Designing an antibody Fv against a TRASH domain protein

The starting antibody covered a surface with two characters on its target, a TRASH domain-containing protein from Ignavibacteria: loops rich in acidic residues, and a neighbouring helical patch bearing lysines. Every complex described here was modelled, and every binding outcome was a prediction from those models, not a measurement.

Target sequence: MDSKVEVEKKIEKTEKEIVDNEPVNTFCPVSGEEIDPEITATYNGKTYALCCKSCLKKFNKDPEKYVSKLSEDGKSLKKNIQQ

Starting Fv: VH: EVQLQQSGAELARPGASVKLSCKASGYTFTKHFIQWVKQRPGQGLEWIGAIFPGYGNTRYIQNFKGKATLTADKSSSTAYMQLSSLASEDSAVYYCARLLLFASVGDRAYWGQGTSVTVSS VL: DIVMTQSPASLSMAIGEKVTIRCITSTDIDNDLNWYQQKPGEPPKLLISEATYLLPGVPSRFSSSGYGTDFVFTIENMLSEDVADYYCLQDYDRPYTFGGGTKLEIK

The predicted pose of the binder on its target:
């Protein structure tokens, strides 16, 4: 058994963390558009949603760049200061 | 194993409605769009629309707005498409599908077997 | 909506010949282009995704190239089992759209 109960609890915890990690944002950190809930990425233990496959590709190349653009509550983008 | 099992063939009269079902298994139903596709006999594939069961949000191509209504029942892992005001041009095979995002990282497309709808004129 | 212009609509080829099918998109879709094969009475079968990625189990005589708006699907050395309808599909943005299809037959 090797603690079958313990293994099942670990599996359930992992699955619950994935389910409970709904996207933290409602607007795409790359484009500012409304998210597509199927298009997601995990970064530093949080789930982020993007608006399209193109934005997901950009996010995955440099997640920190785009995560830093989100407001604290994930419902807006911080003001662009350059570029 | 991911499976999409569609309801059986429908025979309907003009002006009636039919409701097609697509029962999903082998994955988390609420985390993926279910797409619907029409194919008339001898014709090409037409994308109708999609539903994300987790939020209930839908997208339709313009030609099917008002014709098709997509719903989902999370408790039974079943997506539905209702076709209203049936006419002869609605006679077709209708597919449900879970389409992929990126095949290169292991995602796959899954298609139901199709449901034939025949509208007798 | 993204319009997909697929050509030719039908094609007759002899066994062993090279098949070429094109798909032109109305706007830039990066590499979000898929190729499906469909035989009578069957649902569509995905052969190629991300413009060039051959799905496992698909024979290497199938290939595709392209990026942006201009995509080409190729079968080297056509076989009788390749008789089918072929469709391109963009999954760049919803609503998703199919090309008009190509009926491939043996000459």
């Amino acid at each position: 058994m090797d603690s079958k109960v313990e293994v099942e609890k670990k599996i359930e915890k992992t699955e619950k963390e994935i389910v409970d990690n709904e996207p933290v944002n409602t607007f795409c950190p790359v484009s500012g558009e409304e998210i597509d809930p199927e298009i997601t990425a995990t970064y530093n233990g949080k789930t982020y949603a993007l608006c399209c496959k193109s934005c997901l590709k950009k996010f995955n190349k440099d997640p920190e760049k785009y995560v830093s653009k989100l407001s604290e509550d994930g419902k807006s983008l911080k003001k662009n200061i350059q570029q | 194993e991911v499976q999409l099992q569609q309801s059986g063939a429908e025979l309907a009269r003009p002006g009636a409605s039919v409701k097609l079902s697509c029962k999903a298994s082998g994955y988390t139903f609420t985390k993926h769009f279910i797409q619907w596709v029409k194919q008339r006999p001898g014709q090409g594939l037409e994308w109708i629309g999609a539903i994300f069961p987790g939020y209930g949000n839908t997208r339709y191509i313009q030609n099917f707005k008002g014709k098709a209504t997509l719903t989902a029942d999370k408790s039974s892992s079943t997506a539905y498409m209702q076709l209203s005001s049936l006419a002869s041009e609605d006679s077709a095979v209708y597919y449900c599908a879970r389409l992929l995002l990126f095949a290169s990282v292991g995602d796959r497309a899954y298609w139901g077997q199709g449901t034939s709808v025949t509208v007798s004129s | 909506d993204i319009v997909m212009t697929q050509s030719p609509a039908s094609l007759s080829m002899a066994i062993g010949e090279k098949v070429t099918i094109r798909c032109i998109t109305s706007t830039d879709i990066d590499n979000d282009l898929n190729w499906y094969q469909q035989k009578p009475g069957e649902p569509p079968k995905l052969l190629i995704s991300e413009a060039t990625y051959l799905l496992p189990g698909v024979p290497s005589r199938f290939s595709s190239s392209g990026y942006g708006t201009d995509f080409v699907f190729t079968i080297e050395n056509m076989l009788s089992e390749d008789v089918a309808d072929y469709y391109c599909l963009q999954d760049y943005d919803r609503p998703y759209t199919f090309g008009g299809g190509t009926k491939l037959e043996i000459k």

Binder residues carry the prefix HC (heavy chain) or LC (light chain), and unprefixed residues belong to the target. Numbering runs sequentially along each chain and follows no antibody scheme. The starting Fv was the first working design.

1. The first design was HC His32Glu/Leu101Phe. The histidine had hydrogen-bonded to target Glu38, while the leucine lay against Glu38, Ile39 and Lys53. In the presence of these mutations, predicted binding appeared diminished. The binder shifted, and the phenylalanine kept the backbone hydrogen bond to Lys53 but not the leucine's packing. The new glutamate sat beside Glu38, so repulsion and lost packing were both plausible causes.

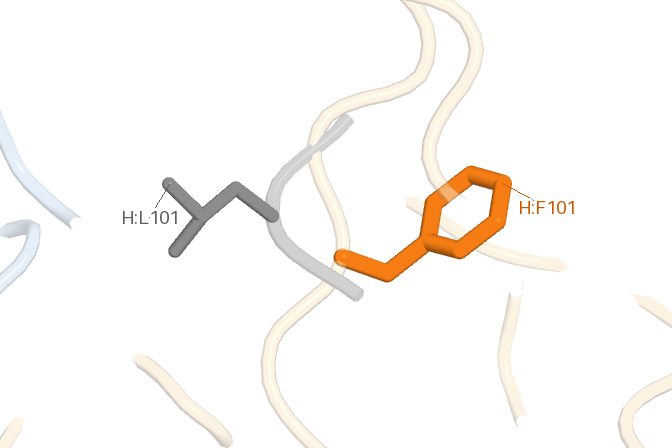
HC Leu101Phe, with the old binder overlaid on the new pose, the old side chain gray and the new one orange; target residues, blue in other close-ups, are too distant to be drawn. Each close-up shows one of several predicted models, with close polar atoms joined by dashes; the discussion ignores those that don't recur across predictions.

2. HC Phe52Thr/Leu99Lys replaced a ring resting on target Pro37 and Glu38 and a leucine that only grazed Glu38. The mutant was expected to bind less avidly than the working design. The threonine found no lasting contact, and the lysine formed no salt bridge with Glu38. As the pose moved, HC Phe102 also left Lys53. Losing the aromatic cover over the proline probably contributed.

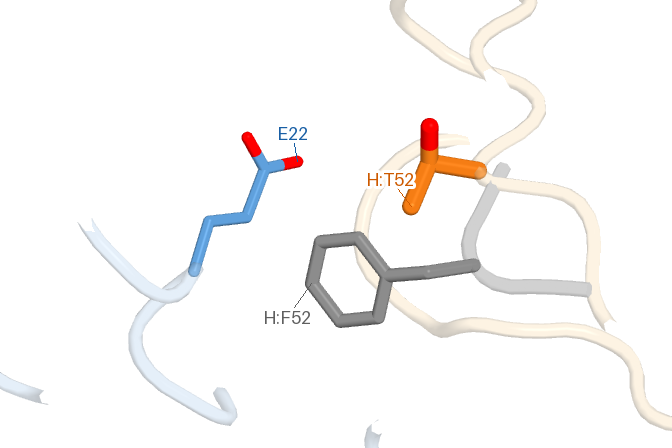
HC Phe52Thr with target Glu22, the old binder overlaid on the new pose.

3. HC Leu101Lys/LC Arg94Lys changed the leucine touching Glu38, Ile39 and Lys53, and an arginine salt-bridged to Asp36 and Glu38. Set against the working design, the variant had inferior computed binding. HC Lys101 no longer packed against Lys53, and LC Lys94 paired only with Asp36. An amine spans neighbouring carboxylates less readily than a guanidinium group, which may have been part of the cost.

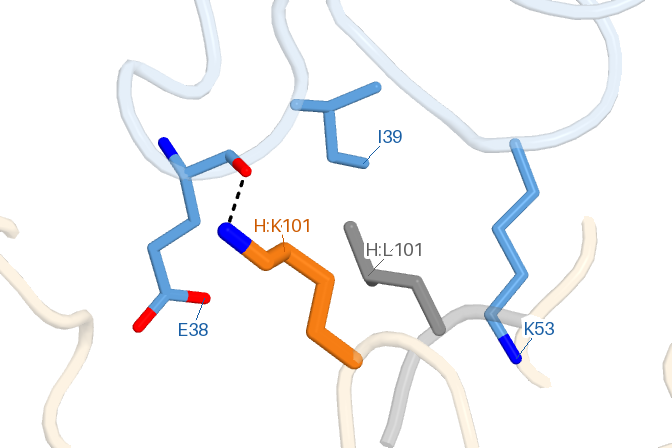
HC Leu101Lys with target Glu38, Ile39 and Lys53.

4. HC Leu101His/Phe102Trp altered the same leucine and its CDR-H3 neighbour, which leaned on target Lys53, Leu56 and Lys57. The predicted effect was much weaker binding. No reliable pose emerged, so new contacts could not be assigned. A polar ring next to a bulkier one may have fitted this patch poorly.

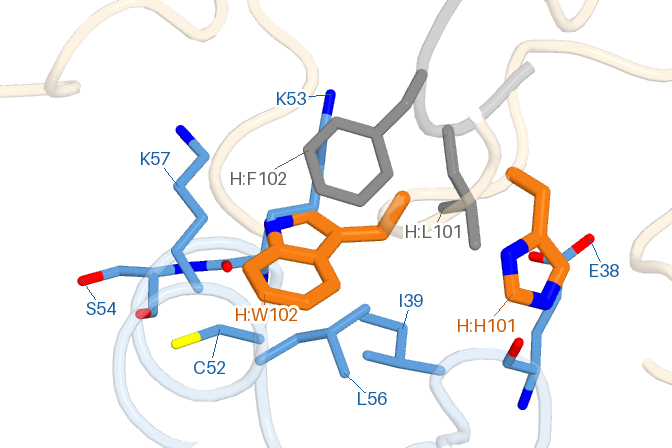
HC Leu101His/Phe102Trp overlaid on the earlier pose, with target residues including Glu38, Ile39, Lys53, Leu56 and Lys57.

5. HC Tyr55Phe removed the hydroxyl from a tyrosine that hydrogen-bonded to Glu22 and lay against Pro37. The mutation was a predicted loss for binding. The ring still touched these residues, but the hydrogen bond was gone, and new contacts elsewhere did not compensate. This single change suggested that the Glu22 carboxylate preferred a donor to a bare ring.

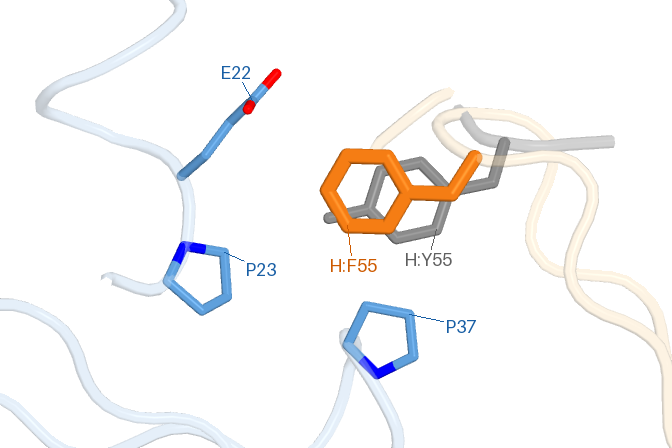
HC Tyr55Phe with target Glu22, Pro23 and Pro37.

6. HC Leu101Val/LC Asp91Glu shortened the leucine over Glu38, Ile39 and Lys53 and lengthened an acid salt-bridged to Lys53. With these mutations present, modelled binding appeared unaffected, and they were not kept. In a shifted pose, the valine packed only against Glu38 and LC Glu91 disengaged. However, HC Phe102 reached Ile39 and LC Glu50 paired with Lys53, so other residues seemed to take over the lost roles.

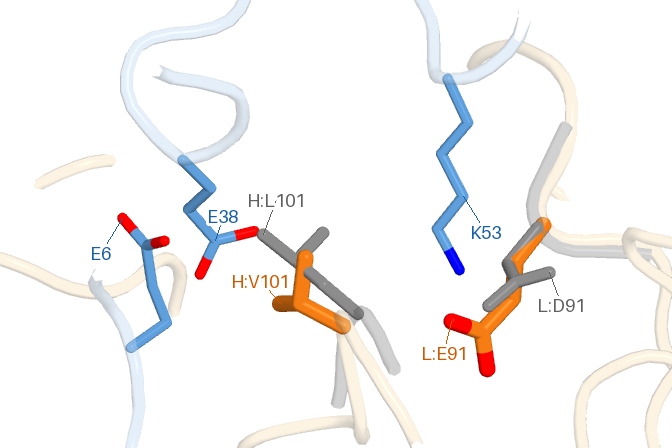
HC Leu101Val/LC Asp91Glu with target Glu6, Glu38 and Lys53, the old binder overlaid on the new pose.

7. LC Arg94Tyr put a neutral aromatic residue in place of the arginine paired with Asp36 and Glu38. The mutant was expected to bind more avidly, and it became the working design. The tyrosine hydrogen-bonded to Asp36. The binder also resettled, bringing HC His32 against Glu38, HC Phe33 against Asp36, and HC Phe102 onto Ile39 and off Lys57. This heavy-chain packing may have outweighed the lost salt bridges.

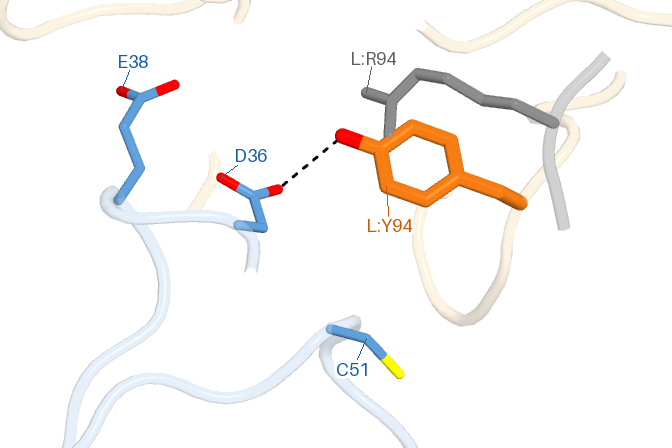
LC Arg94Tyr with target Asp36, Glu38 and Cys51.

8. HC His32Arg/LC Asp91Tyr exchanged the histidine bonded to Glu38 and the aspartate paired with Lys53. Compared with the working design, the variant's computed binding was far inferior. The arginine formed salt bridges with Glu15 and Glu38, but the tyrosine merely brushed Lys53, and the shifted CDR-H3 lost packing against Glu38 and Ile39. The new ion pairs apparently could not repay that disruption and the removal of a countercharge for Lys53.

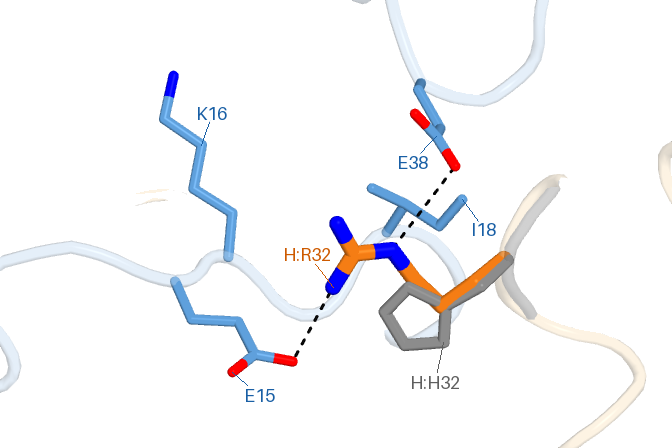
HC His32Arg with target Glu15, Lys16, Ile18 and Glu38, the old binder overlaid on the new pose.

9. LC Glu50Lys reversed the charge of a CDR-L2 residue in marginal contact with target Lys53. The expected effect was that binding became much weaker. The new lysine placed its positive charge near Lys53, while Lys57 lost its hydrogen bond to LC Asn31 and its salt bridge to LC Asp32. Repulsion was the likely cause, since charges act on each other without close packing.

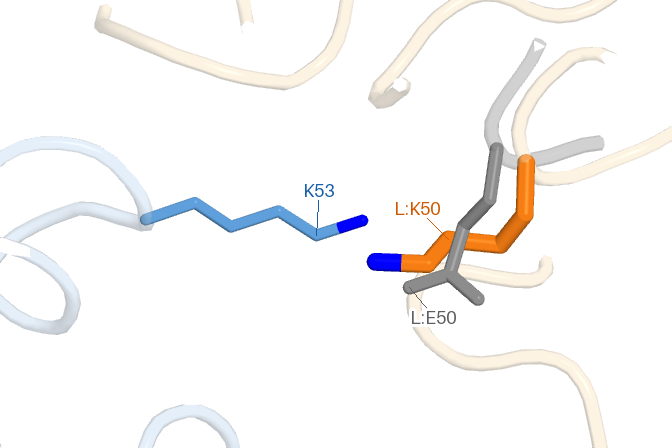
LC Glu50Lys with target Lys53.

10. LC Tyr94Gly deleted the side chain that hydrogen-bonded to Asp36. The mutation was binding-neutral in the prediction, and the tyrosine stayed. The glycine made no persistent contact and HC Leu101 slipped off Glu38, while HC Arg59 gained a hydrogen bond to the Cys51 backbone. The gain in design 7 therefore probably owed little to the tyrosine's own bond.

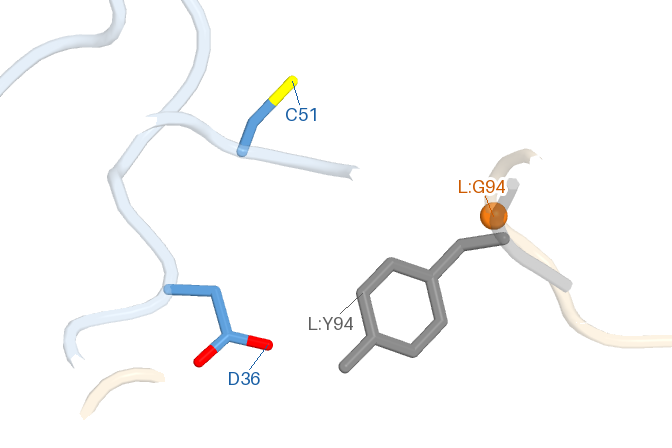
LC Tyr94Gly with target Asp36 and Cys51.

11. LC Tyr92Phe/Pro95Ala lay within CDR-L3. The tyrosine had rested on Ser54 and bonded backbone to backbone with Lys53 and Ser54, whereas the proline had no stable target contact. In the presence of this pair, predicted binding appeared enhanced, and both mutations were carried forward. The phenylalanine kept only the Ser54 interactions, and the alanine stayed off the target. Elsewhere, HC Asn57 met Glu34, HC Arg59 bonded to the Cys51 backbone and HC Leu101 packed against Lys53, although LC Asn31 released Lys57. Removing the proline may have let the loop settle differently, but neither mutation was tested alone.

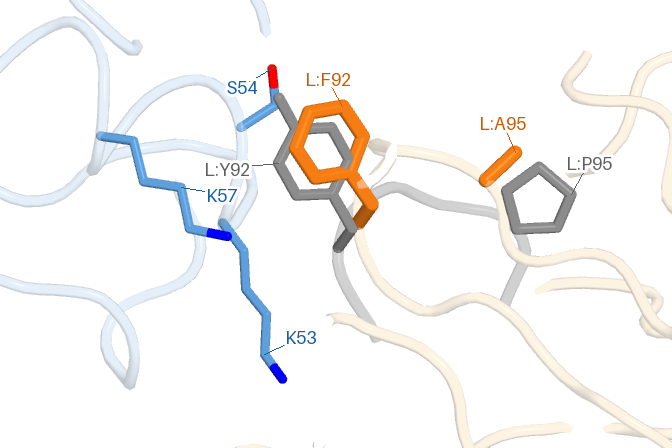
LC Tyr92Phe/Pro95Ala with target Lys53, Ser54 and Lys57.

12. HC Leu101Phe/LC Phe92Leu changed the leucine spanning Glu38, Ile39 and Lys53 and the ring on Ser54. The mutant was expected to bind far less avidly than the working design. LC Leu92 touched Lys53, Ser54 and Lys57, but HC Phe101 lacked the packing against Ile39 and Lys53. As in design 1, an aromatic ring seemed ill suited to HC position 101, though the light-chain mutation may have shared the blame.

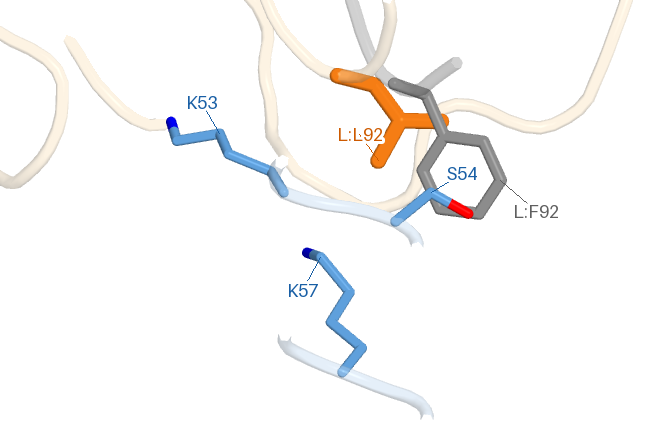
LC Phe92Leu with target Lys53, Ser54 and Lys57.

13. LC Asp32Asn/Tyr94Thr neutralised an acid paired with Lys53 and Lys57 and shrank the tyrosine, which by now lay against Glu33 and Cys51. Set against the working design, the variant was indistinguishable in computed binding and was not adopted. The asparagine hydrogen-bonded to Lys53, and the threonine lay against Cys51 and Cys52. New bonds from HC Arg59 to the Ile35 backbone and from LC Phe92 to the Lys53 backbone may have offset the lost salt bridges.

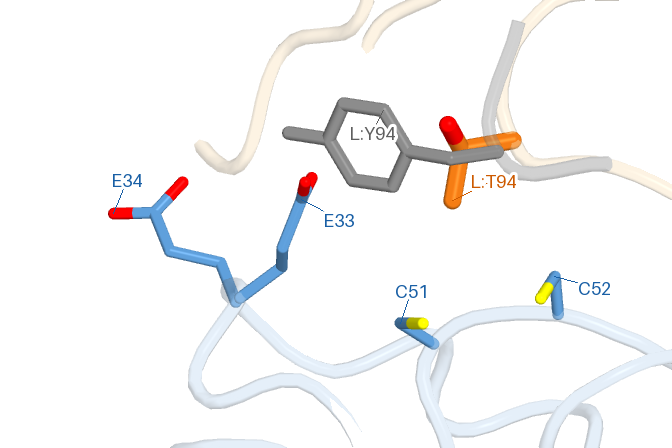
LC Tyr94Thr with target Glu33, Glu34, Cys51 and Cys52.

14. HC Phe33Asn/LC Tyr94Arg replaced a CDR-H1 ring lying on Asp36 and restored arginine where the tyrosine touched Glu33 and Cys51. The predicted effect was stronger binding, and this became the working design. The asparagine kept the backbone bond to Glu38 and added side-chain hydrogen bonds to Asp36 and Glu38, while HC Arg59 paired with Asp36. LC Arg94 did not return to its original partners, but formed a salt bridge with Glu33 and lay along Cys51 and Cys52. The two mutations plausibly worked together to give the acidic loop better polar partners.

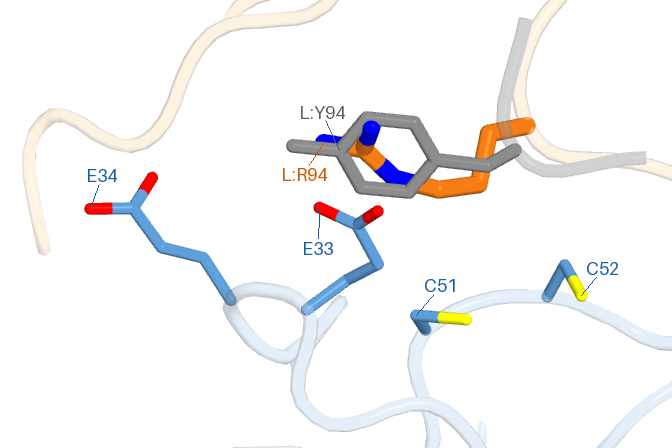
LC Tyr94Arg with target Glu33, Glu34, Cys51 and Cys52.

15. HC Asn57Ile changed a CDR-H2 residue that touched Glu34 and hydrogen-bonded to the Ile35 backbone. The mutation was predicted to be binding-neutral, so the asparagine remained. The isoleucine gave up the hydrogen bond but lay against Glu34 and Pro37, apparently an even trade.

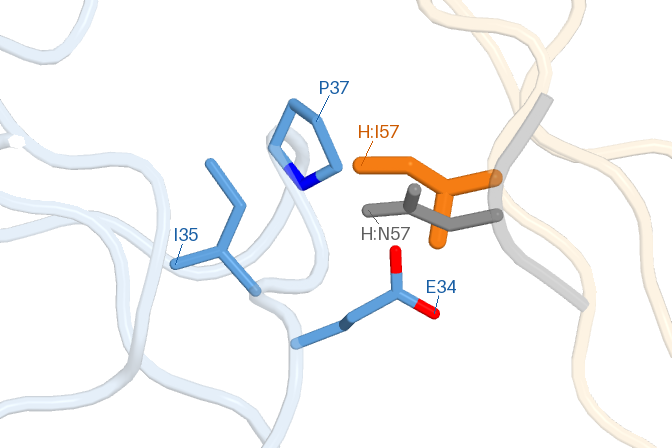
HC Asn57Ile with target Glu34, Ile35 and Pro37.

Design 14 was the best overall, with a confidently modelled interface and far better predicted binding than the start. It carried HC Phe33Asn and LC Tyr92Phe/Pro95Ala, LC position 94 having returned to arginine.

Final Fv: VH: EVQLQQSGAELARPGASVKLSCKASGYTFTKHNIQWVKQRPGQGLEWIGAIFPGYGNTRYIQNFKGKATLTADKSSSTAYMQLSSLASEDSAVYYCARLLLFASVGDRAYWGQGTSVTVSS VL: DIVMTQSPASLSMAIGEKVTIRCITSTDIDNDLNWYQQKPGEPPKLLISEATYLLPGVPSRFSSSGYGTDFVFTIENMLSEDVADYYCLQDFDRAYTFGGGTKLEIK

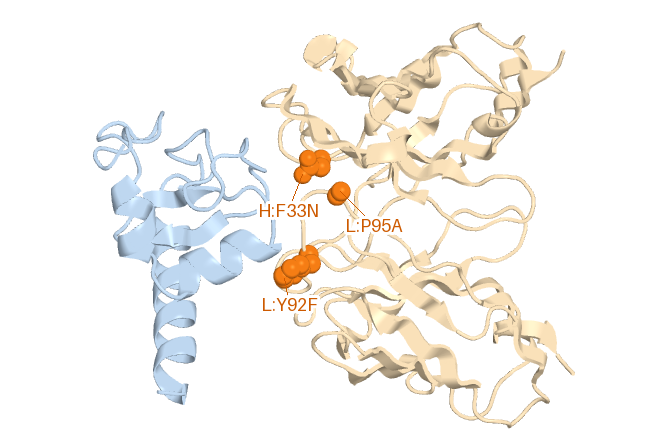
The whole final complex, with the target pale blue, the binder pale orange and side chains that differ from the start as orange spheres.

Along the target's acidic loops, the predictions favoured hydrogen-bond donors and well-placed positive charges: HC Lys31 and HC Tyr55 at Glu22, HC His32 and HC Asn33 at Glu38, HC Asn33 and HC Arg59 at Asp36, and LC Arg94 at Glu33. The preference at LC position 94 depended on its surroundings, and HC position 57 accepted either asparagine or isoleucine. For packing, the favoured designs kept aromatic HC Phe52 over Pro37, with aliphatic HC Leu101 and aromatic HC Phe102 between Ile39 and the helix.

At the helix, they favoured acidic light-chain residues, with LC Asp30, LC Asp32 and LC Asp91 around Lys53 and Lys57, although an amide was tolerated at LC position 32 in one pairing. LC Phe92, introduced together with LC Ala95, held the helix backbone to backbone. The clearest things to avoid were a positive charge at LC position 50 and loss of the HC Tyr55 hydroxyl. Paired mutations also argued, less directly, against rings or lysine at HC position 101, charged replacements for HC His32, a small residue at HC position 52 and tyrosine at LC position 91.